# A minibinder against a Staphylococcus aureus sortase domain

We start with a 67-residue minibinder set against a sortase domain-containing protein from Staphylococcus aureus.

The target: MCIRDSHNTILYGHHVGDNTMFDVLEDYLKQSFYEKHKIIEFDNKYGKYQLQVFSAYKTTTKDNYIRTDFENDQDYQQFLDETKRKSVINSDVNVTVKDKIMTLSTCEDAYSETTKRIVVVAKIIKVS

The starting binder: NYQDRLKFRLGSIILYFVYEYDDDGKLLYAVIQVYIEVKGNIYYVIDTNNAKEGIKKAEEAKKKLLQ

Predicted structure:
Amino acid sequence: MCIRDSHNTILYGHHVGDNTMFDVLEDYLKQSFYEKHKIIEFDNKYGKYQLQVFSAYKTTTKDNYIRTDFENDQDYQQFLDETKRKSVINSDVNVTVKDKIMTLSTCEDAYSETTKRIVVVAKIIKVS
Amino acid sequence: NYQDRLKFRLGSIILYFVYEYDDDGKLLYAVIQVYIEVKGNIYYVIDTNNAKEGIKKAEEAKKKLLQ
């Protein structure tokens, strides 16, 4: 997956059979776990990135977080504010409309409106 | 083909979430590659699609390596 020109890059935990690939994201719902695991590293063919986690929450609907492009800075700021507001963890990471973010979600292919998803959102910093 | 990789470090346990895509950007597979760091050395543990299984296996390997 490329980190695109889009403000929000979304990565789903895929599953094969009964696998629970992103179940570790459930632990981010605890402040003590977040405090010890603030940074996730991401590598692709374009470089190395540091993901600074600033939000973790549960939701039952995709349309709260699947937005990748925004009309303007005010629209993006409102989305960032909502993302911070939904979080069950407190974070000191500073995120502005100049930053790109990555969203990690436990399930892409939920077939029910009531399926619970764990969502973890991070600020993207290019390291190299 | 190309790969994207997320690295979660959980103390001495290292999880690499590896995604491989074809040149059109279609996801071909995804897997967790699990390693454990003991006394400055990194050991391969298991490939899995279940993070909790991988963590459990890594902790078992750590105990054996510390004996």

The binder's first strand pairs with a target strand, making backbone hydrogen bonds to Glu41 and Asp43 there. Its second and third strands cover the target loop carrying Met21 and Phe22, and its helix begins beside target Asp23. All the structures and binding effects we discuss are computed, not measured.

Each trial is compared with the parent sequence, the best design up to that point. The changes are always in the binder.

## Arg5Tyr + Tyr21Lys

Arg5, in the first strand, forms a salt bridge with target Asp43, while Tyr21, in the second, grazes target Met1 and Leu11. Predicted affinity decreases sharply. Tyr5 keeps the backbone pairing and hydrogen-bonds to Asp43, but the charge pair is gone, and binder Asp4 loses target Phe42. Either change could be responsible.

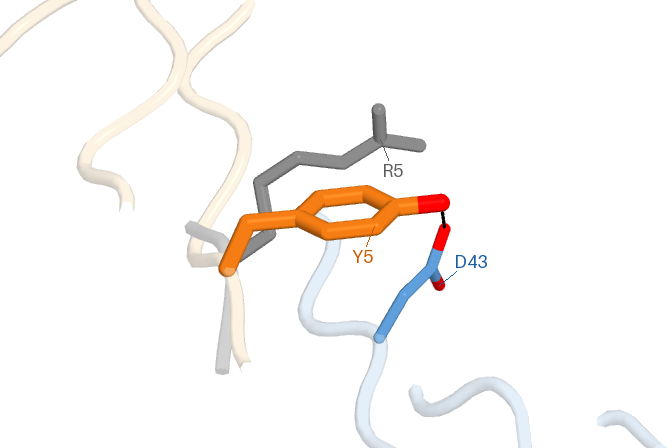
Arg5Tyr beside target Asp43, with the old side chain gray, the new one orange and target residues blue. Here and below, any dashes link polar atoms that lie close in one sampled model; a bond that most other predictions lack is treated as absent in the text.

## Tyr19Phe

Tyr19, in the second strand, rests on target Leu11 and Met21 and hydrogen-bonds to the backbone of target Tyr12. Removing its hydroxyl is predicted to boost binding. The ring now packs against target Phe22. Burying a polar group means stripping away water, and perhaps the hydrogen bond does not repay that cost here. Phe19 joins the parent sequence.

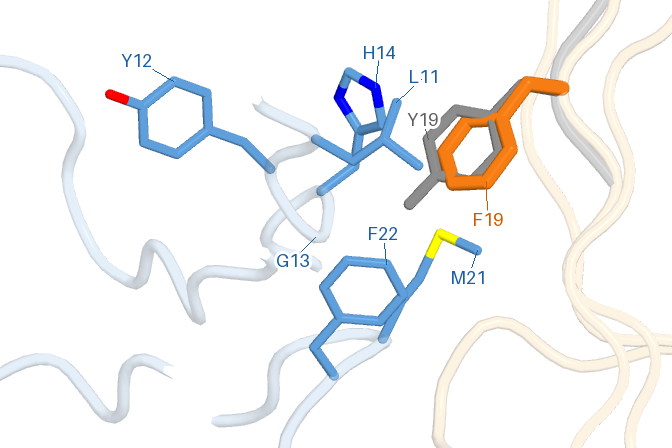
Tyr19Phe among target Leu11, Tyr12, Met21 and Phe22.

## Ile32Val + Asn49Lys

Ile32, in the third strand, touches target Met21, and the loop residue Asn49 lies against target Val16. Predicted affinity is essentially unchanged. Val32 still reaches Met21, while Lys49 meets target Asp18 and makes backbone hydrogen bonds with target Thr20 and Met21. These contacts bring no net gain, so we keep the parent sequence.

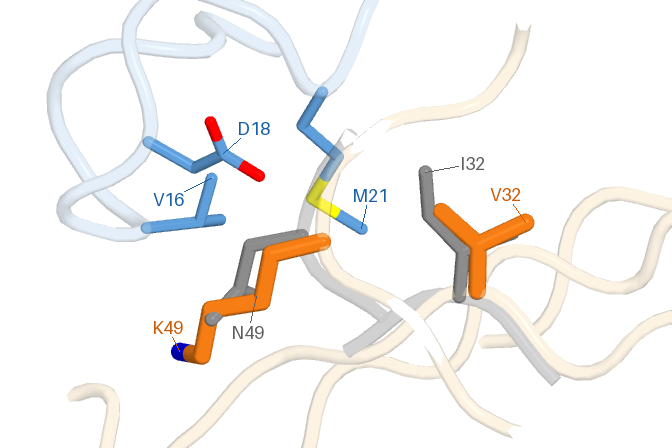
Asn49Lys and Ile32Val with target Val16, Asp18 and Met21.

## Lys7Gln + Ala30Phe

Lys7 pairs with target Glu41 through both its backbone and a salt bridge, and Ala30, in the third strand, sits on target Met21. This variant underperforms in silico. Gln7 retains the backbone pairing without the charge. Phe30 contacts Met21, but binder Ile32 no longer does, so the bulky ring may be crowding its neighbor out.

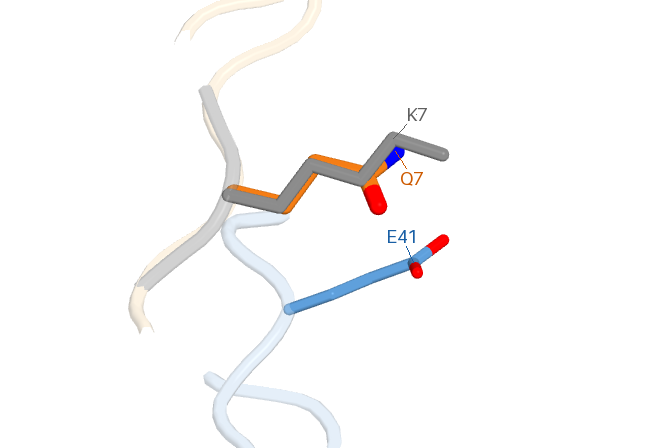
Lys7Gln next to target Glu41.

## Phe19Tyr + Ala30Gly

Here Phe19, which lies on target Phe22, regains its hydroxyl, and Ala30 gives up the methyl group touching target Met21. We expect a much weaker binder. Tyr19 recovers its hydrogen bond to target Tyr12, while Gly30 only brushes the surface. We already know tyrosine is the less favored ring, and glycine probably adds to the cost by removing packing and loosening the strand.

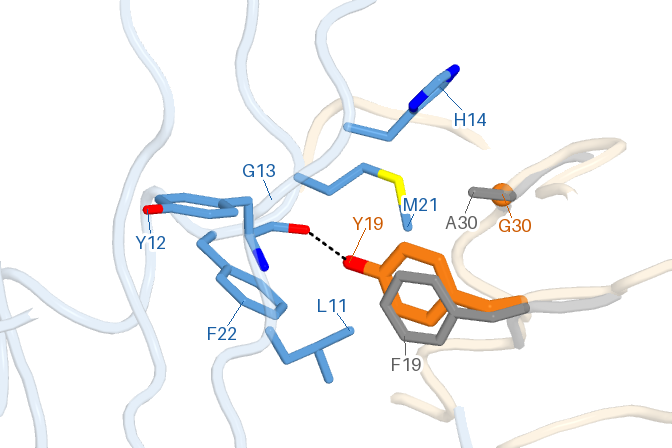
Phe19Tyr and Ala30Gly near target Tyr12, His14, Met21 and Phe22.

## Ile32Val + Asn50Ser

Ile32 contacts target Met21, and Asn50, in the loop before the helix, contacts target Asn19. Predicted affinity increases. Val32 holds on to Met21, Ser50 hydrogen-bonds to target Asp23, and the backbones of binder Ala51 and Lys52 now bond to Asp23 too. An aspartate is a natural partner for the exposed amide groups at the start of a helix. That points toward the serine, although neither change is tested alone. We carry both forward.

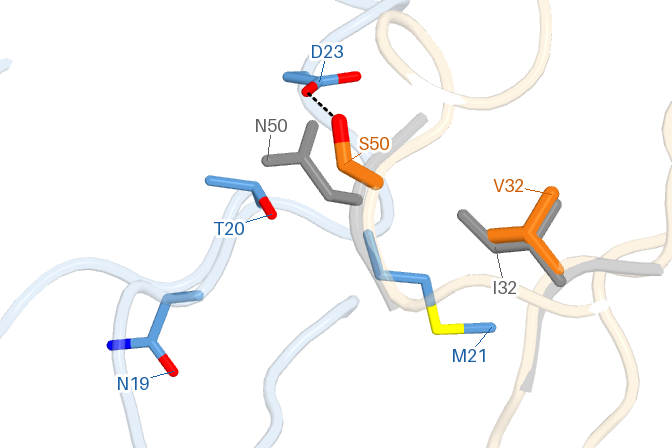
Asn50Ser and Ile32Val with target Asn19, Thr20, Met21 and Asp23.

## Asp4Val + Asn49Lys

Asp4, in the first strand, hydrogen-bonds to the backbone of target Met1 and packs against that residue and target Phe42. Asn49 makes backbone bonds with target Thr20 and Met21. The pair is predicted to diminish binding. Lys49 preserves those bonds and adds target Asp18, whereas Val4 keeps only Phe42. Since Lys49 appeared earlier in a neutral pair, the valine is the likelier cause.

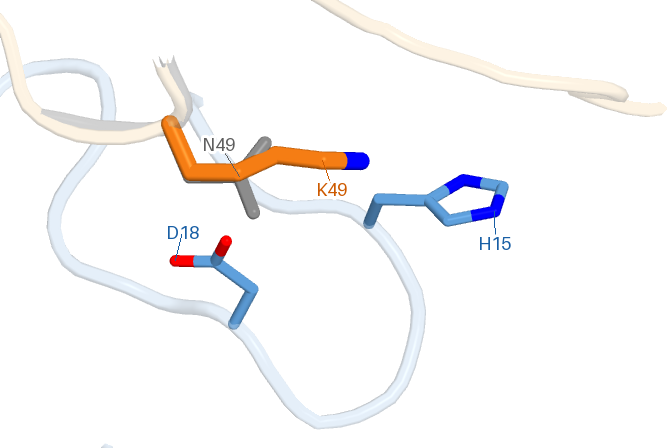
Asn49Lys near target His15 and Asp18.

## Arg9Ile

Arg9, in the first strand, makes only glancing contact with target His37. The variant performs about as well as the parent sequence in silico. Ile9 merely skims target His37 and Glu41, suggesting that this side chain contributes little to the interface. We keep the arginine.

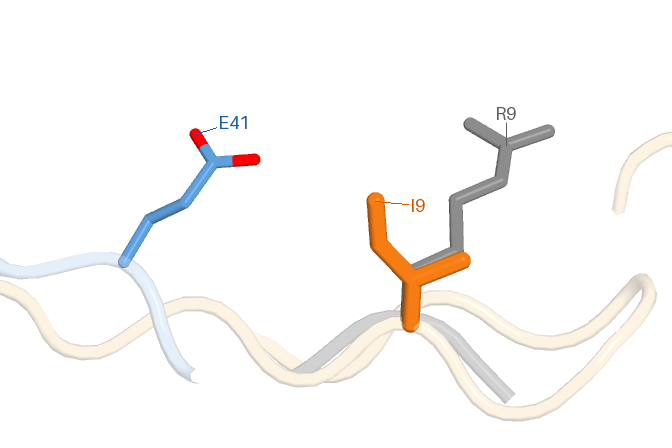
Arg9Ile beside target Glu41.

## Asp4Asn + Val31Phe

Asp4 lies against target Met1 and Phe42, while Val31, in the third strand, hardly reaches target Met21. Predicted affinity is far lower. Yet Asn4 keeps the old contacts and adds target Asn44, and Phe31 stays marginal. Binder Ala30 does lose target His15, but the contacts do not explain so large a drop.

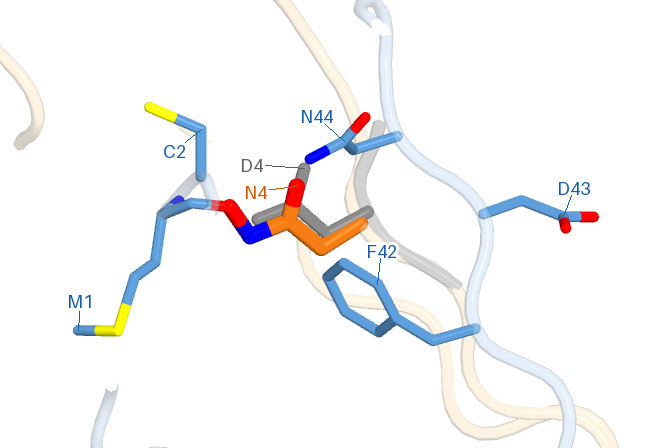
Asp4Asn among target Met1, Phe42, Asp43 and Asn44.

## Leu6Tyr

Leu6 points from the first strand into a hydrophobic pocket of target Leu11, Phe22, Ile40, Phe42 and Leu104. With tyrosine here, predicted affinity decreases steeply. The binder shifts, and Tyr6 touches target Met1, Leu11 and Phe42 while missing the rest of the pocket. Binder Tyr2 and Asp4 lose contacts as well. The rigid, polar-tipped ring apparently cannot fit where leucine does.

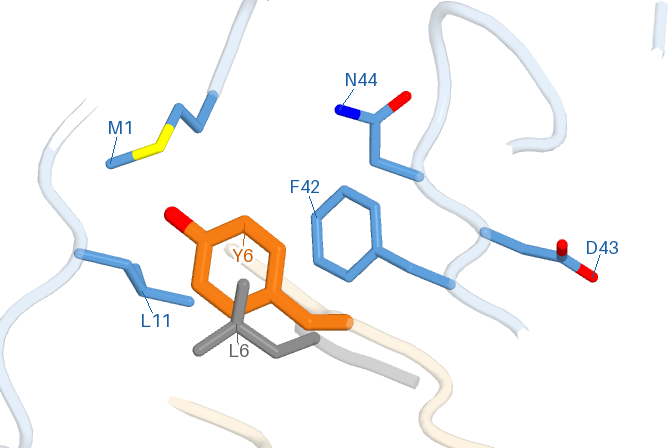
Leu6Tyr near target Met1, Leu11 and Phe42, with the old binder laid onto the new pose.

## Ser50Asp + Ala51Leu

Ser50 hydrogen-bonds to target Asp23. Ala51, at the start of the helix, bonds to the same residue through its backbone and touches target Val24. This is expected to be a weaker binder. Leu51 spreads over target Met21, Asp23 and Val24, but both hydrogen bonds disappear. Asp50 also brings a negative charge near Asp23, so repulsion, bulk or both may disturb this junction.

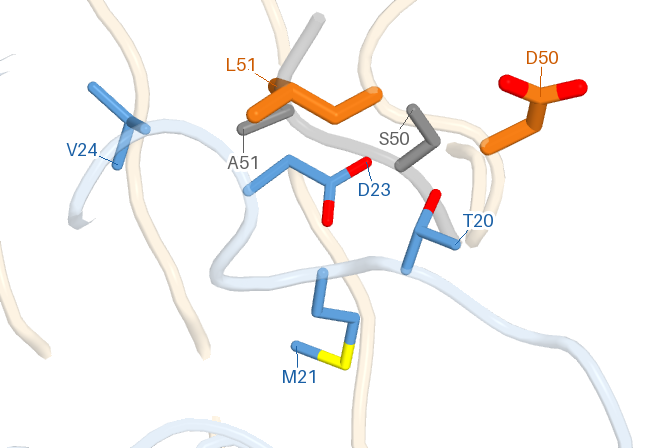
Ala51Leu and Ser50Asp with target Thr20, Met21, Asp23 and Val24.

## Leu10Gln + Val32Trp

Leu10, in the first strand, leans on target Phe33 and His37, and Val32 on target Met21. The variant underperforms badly in silico. Polar Gln10 all but lets go of those rings. Trp32 gains a hydrogen bond to the Met21 backbone and reaches target Val24, but binder Leu6, Phe8 and Phe19 each lose some packing. The large indole may be wedging the surfaces apart, on top of the loss at position 10.

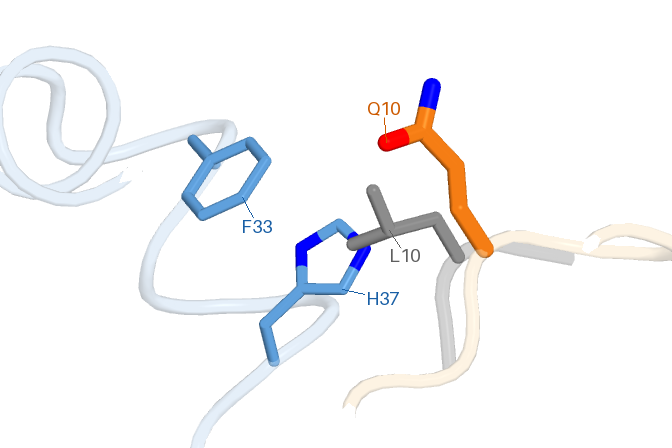
Leu10Gln facing target Phe33 and His37.

## Val18Ile + Ala51Arg

Val18, in the second strand, only grazes target Met21, while Ala51 sits against target Asp23 and Val24. Predicted affinity is much lower. Ile18 makes no consistent target contact. Arg51 forms a salt bridge with Asp23, but its backbone bond there is lost, as is the one from binder Asn49 to target Thr20. Together with the leucine variant, this hints that position 51 should stay small, though both come with a second change.

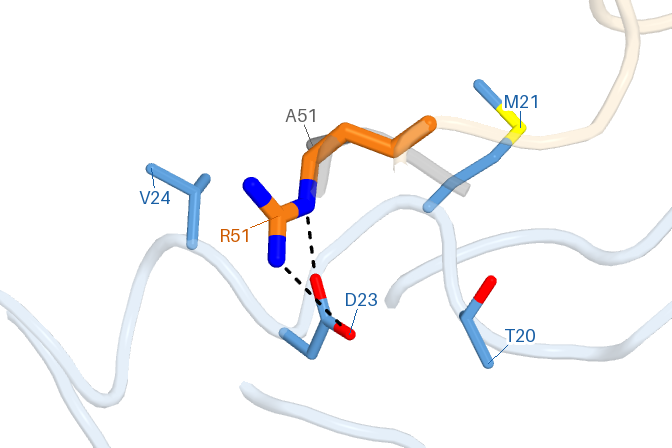
Ala51Arg with target Thr20, Met21, Asp23 and Val24.

## Lys7Met + Ala30Ser

In the current parent sequence, Lys7 pairs with the backbone of target Glu41 and packs against it, and Ala30 touches target His15 and Met21. Predicted affinity holds steady. Met7 preserves both interactions, and Ser30 still fits against Met21. So position 7 seems not to need a charge, which makes Phe30 the stronger suspect in the Lys7Gln + Ala30Phe trial. Neither change is kept.

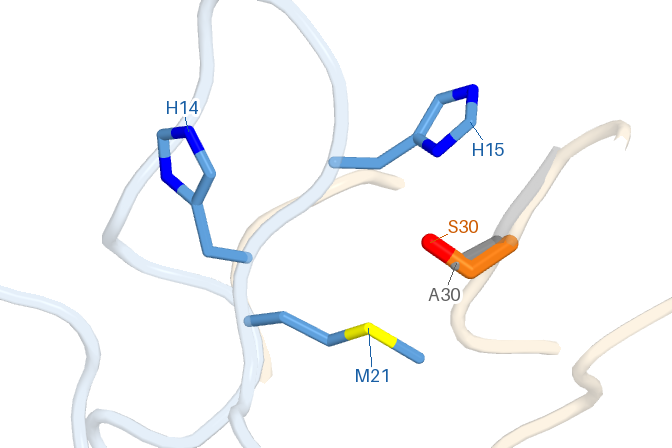
Ala30Ser near target His14, His15 and Met21.

## Tyr2Lys + Val18Leu

Tyr2, early in the first strand, rests on target Lys45, and Val18 lies just within reach of target Met21. There is no appreciable difference in predicted binding. Lys2 still packs on Lys45 despite the like charges, perhaps because water screens them at this edge, and Leu18 remains peripheral. The parent sequence stands.

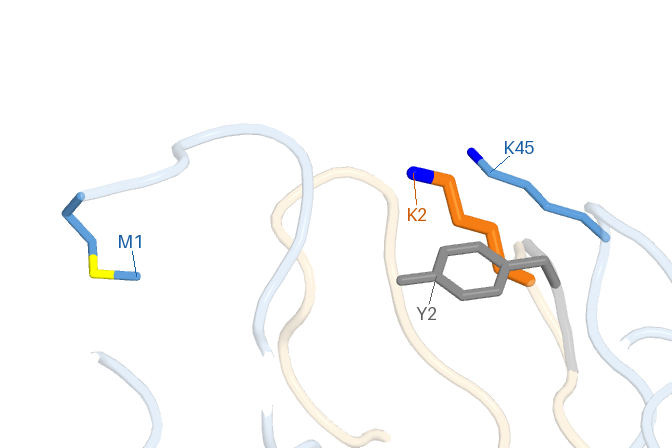
Tyr2Lys with target Met1 and Lys45.

## Asp4Ile + Leu6Lys

Asp4 holds the backbone of target Met1, and Leu6 fills the pocket around target Leu11 and Phe42. This combination is predicted to diminish binding severely. No reliable binding arrangement emerges, so we cannot describe new contacts. A charged lysine would be costly to bury in that pocket, and isoleucine cannot make the aspartate's side-chain hydrogen bond.

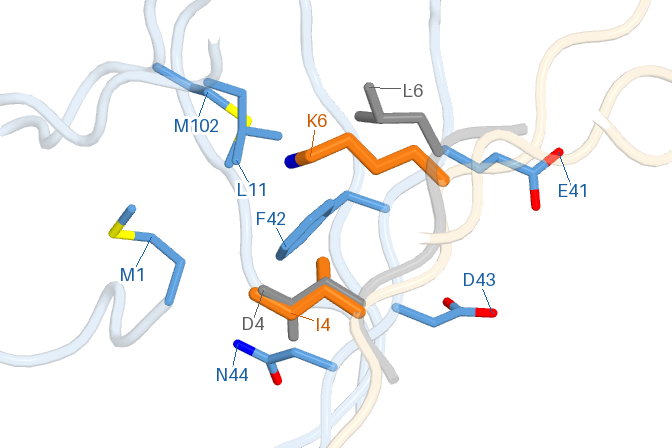
Leu6Lys and Asp4Ile near target Met1, Leu11 and Phe42, with the variant laid onto the earlier design's pose.

## Asp4Glu + Leu6Tyr

We stay with Asp4, on target Met1 and Phe42, and Leu6, in its hydrophobic pocket. The result is expected to be a far weaker binder. Glu4 keeps the hydrogen bond to Met1, but the binder moves, Tyr6 misses much of the pocket, and backbone pairing with target Glu41 and Asp43 breaks. Leu6Tyr causes a large predicted loss by itself, so it could account for this one.

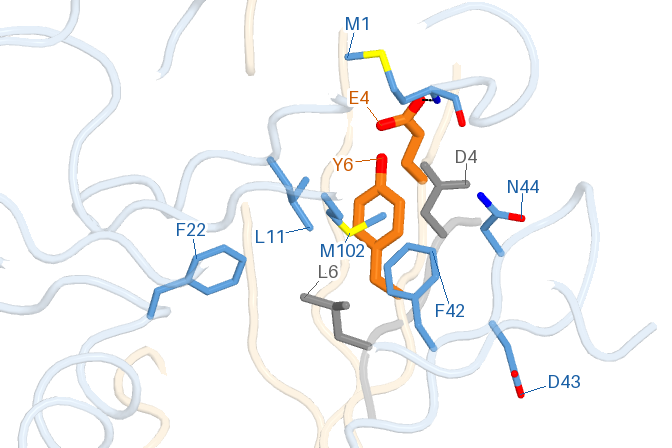
Leu6Tyr and Asp4Glu among target Met1, Leu11, Phe22, Phe42 and Asn44.

## Phe8Met + Asn49Lys

Phe8, in the first strand, packs against target Leu25, Tyr28 and Ile40, while Asn49 makes its backbone bonds with target Thr20 and Met21. The pair outperforms the parent sequence in silico. Met8 keeps Tyr28 and Ile40 and trades Leu25 for target Val24, and Lys49 retains the same bonds. A flexible hydrophobic chain may follow this surface better than a flat ring, though we have no trial of methionine alone. Both changes go forward.

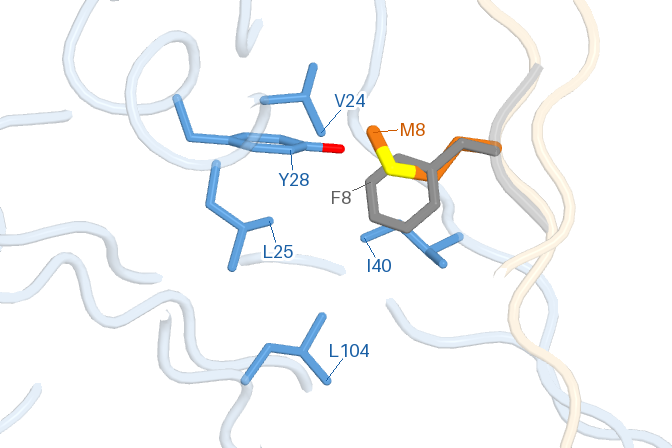
Phe8Met among target Val24, Leu25, Tyr28, Ile40 and Leu104.

## Val31Leu

Val31 has only a passing contact with target Met21. Predicted affinity stays about the same. Leu31 is just as remote, as we might expect for a side chain between positions 30 and 32 on an alternating strand. We keep the valine.

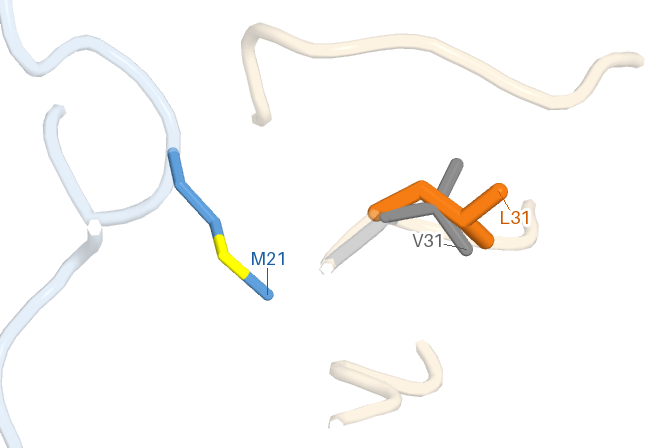
Val31Leu near target Met21.

## The final design and what the target wants

The best design carries Phe8Met + Tyr19Phe + Ile32Val + Asn49Lys + Asn50Ser. Its predicted affinity is far higher than that of the starting design, and its interface is modelled with confidence.

The final binder: NYQDRLKMRLGSIILYFVFEYDDDGKLLYAVVQVYIEVKGNIYYVIDTKSAKEGIKKAEEAKKKLLQ

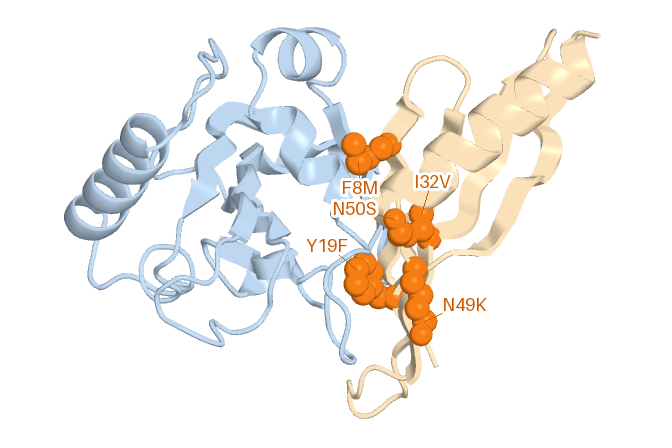
The final complex, with the target pale blue, the binder pale orange and side chains that differ from the start as orange spheres.

The predictions favor a binder strand that pairs with target Glu41 and Asp43 and presents well-fitted hydrophobic side chains: leucine at position 6 in the pocket, methionine at 8 against target Val24, Tyr28 and Ile40, and leucine at 10 on target Phe33 and His37. Alongside these, binder Asp4 and Arg5 look worth keeping, although neither is changed alone.

Over target Met21 and Phe22, they favor phenylalanine rather than tyrosine at binder position 19, with alanine or serine at 30 and valine or isoleucine at 32. At the start of the binder's helix, Ser50 and a small Ala51 offer hydrogen bonds to target Asp23, while the backbone of position 49 holds the target loop. Binder positions 2, 7, 9, 18 and 31 accept some substitutions with little predicted effect.

The clearest thing to avoid is tyrosine at binder position 6. With less certainty, since they come from paired changes, the predictions also disfavor lysine at 6, glutamine at 10, glycine at 30, aspartate at 50, and bulky side chains at 30, 32 and 51. On this target, an added hydrogen bond or salt bridge appears to be worth little if it costs a close fit.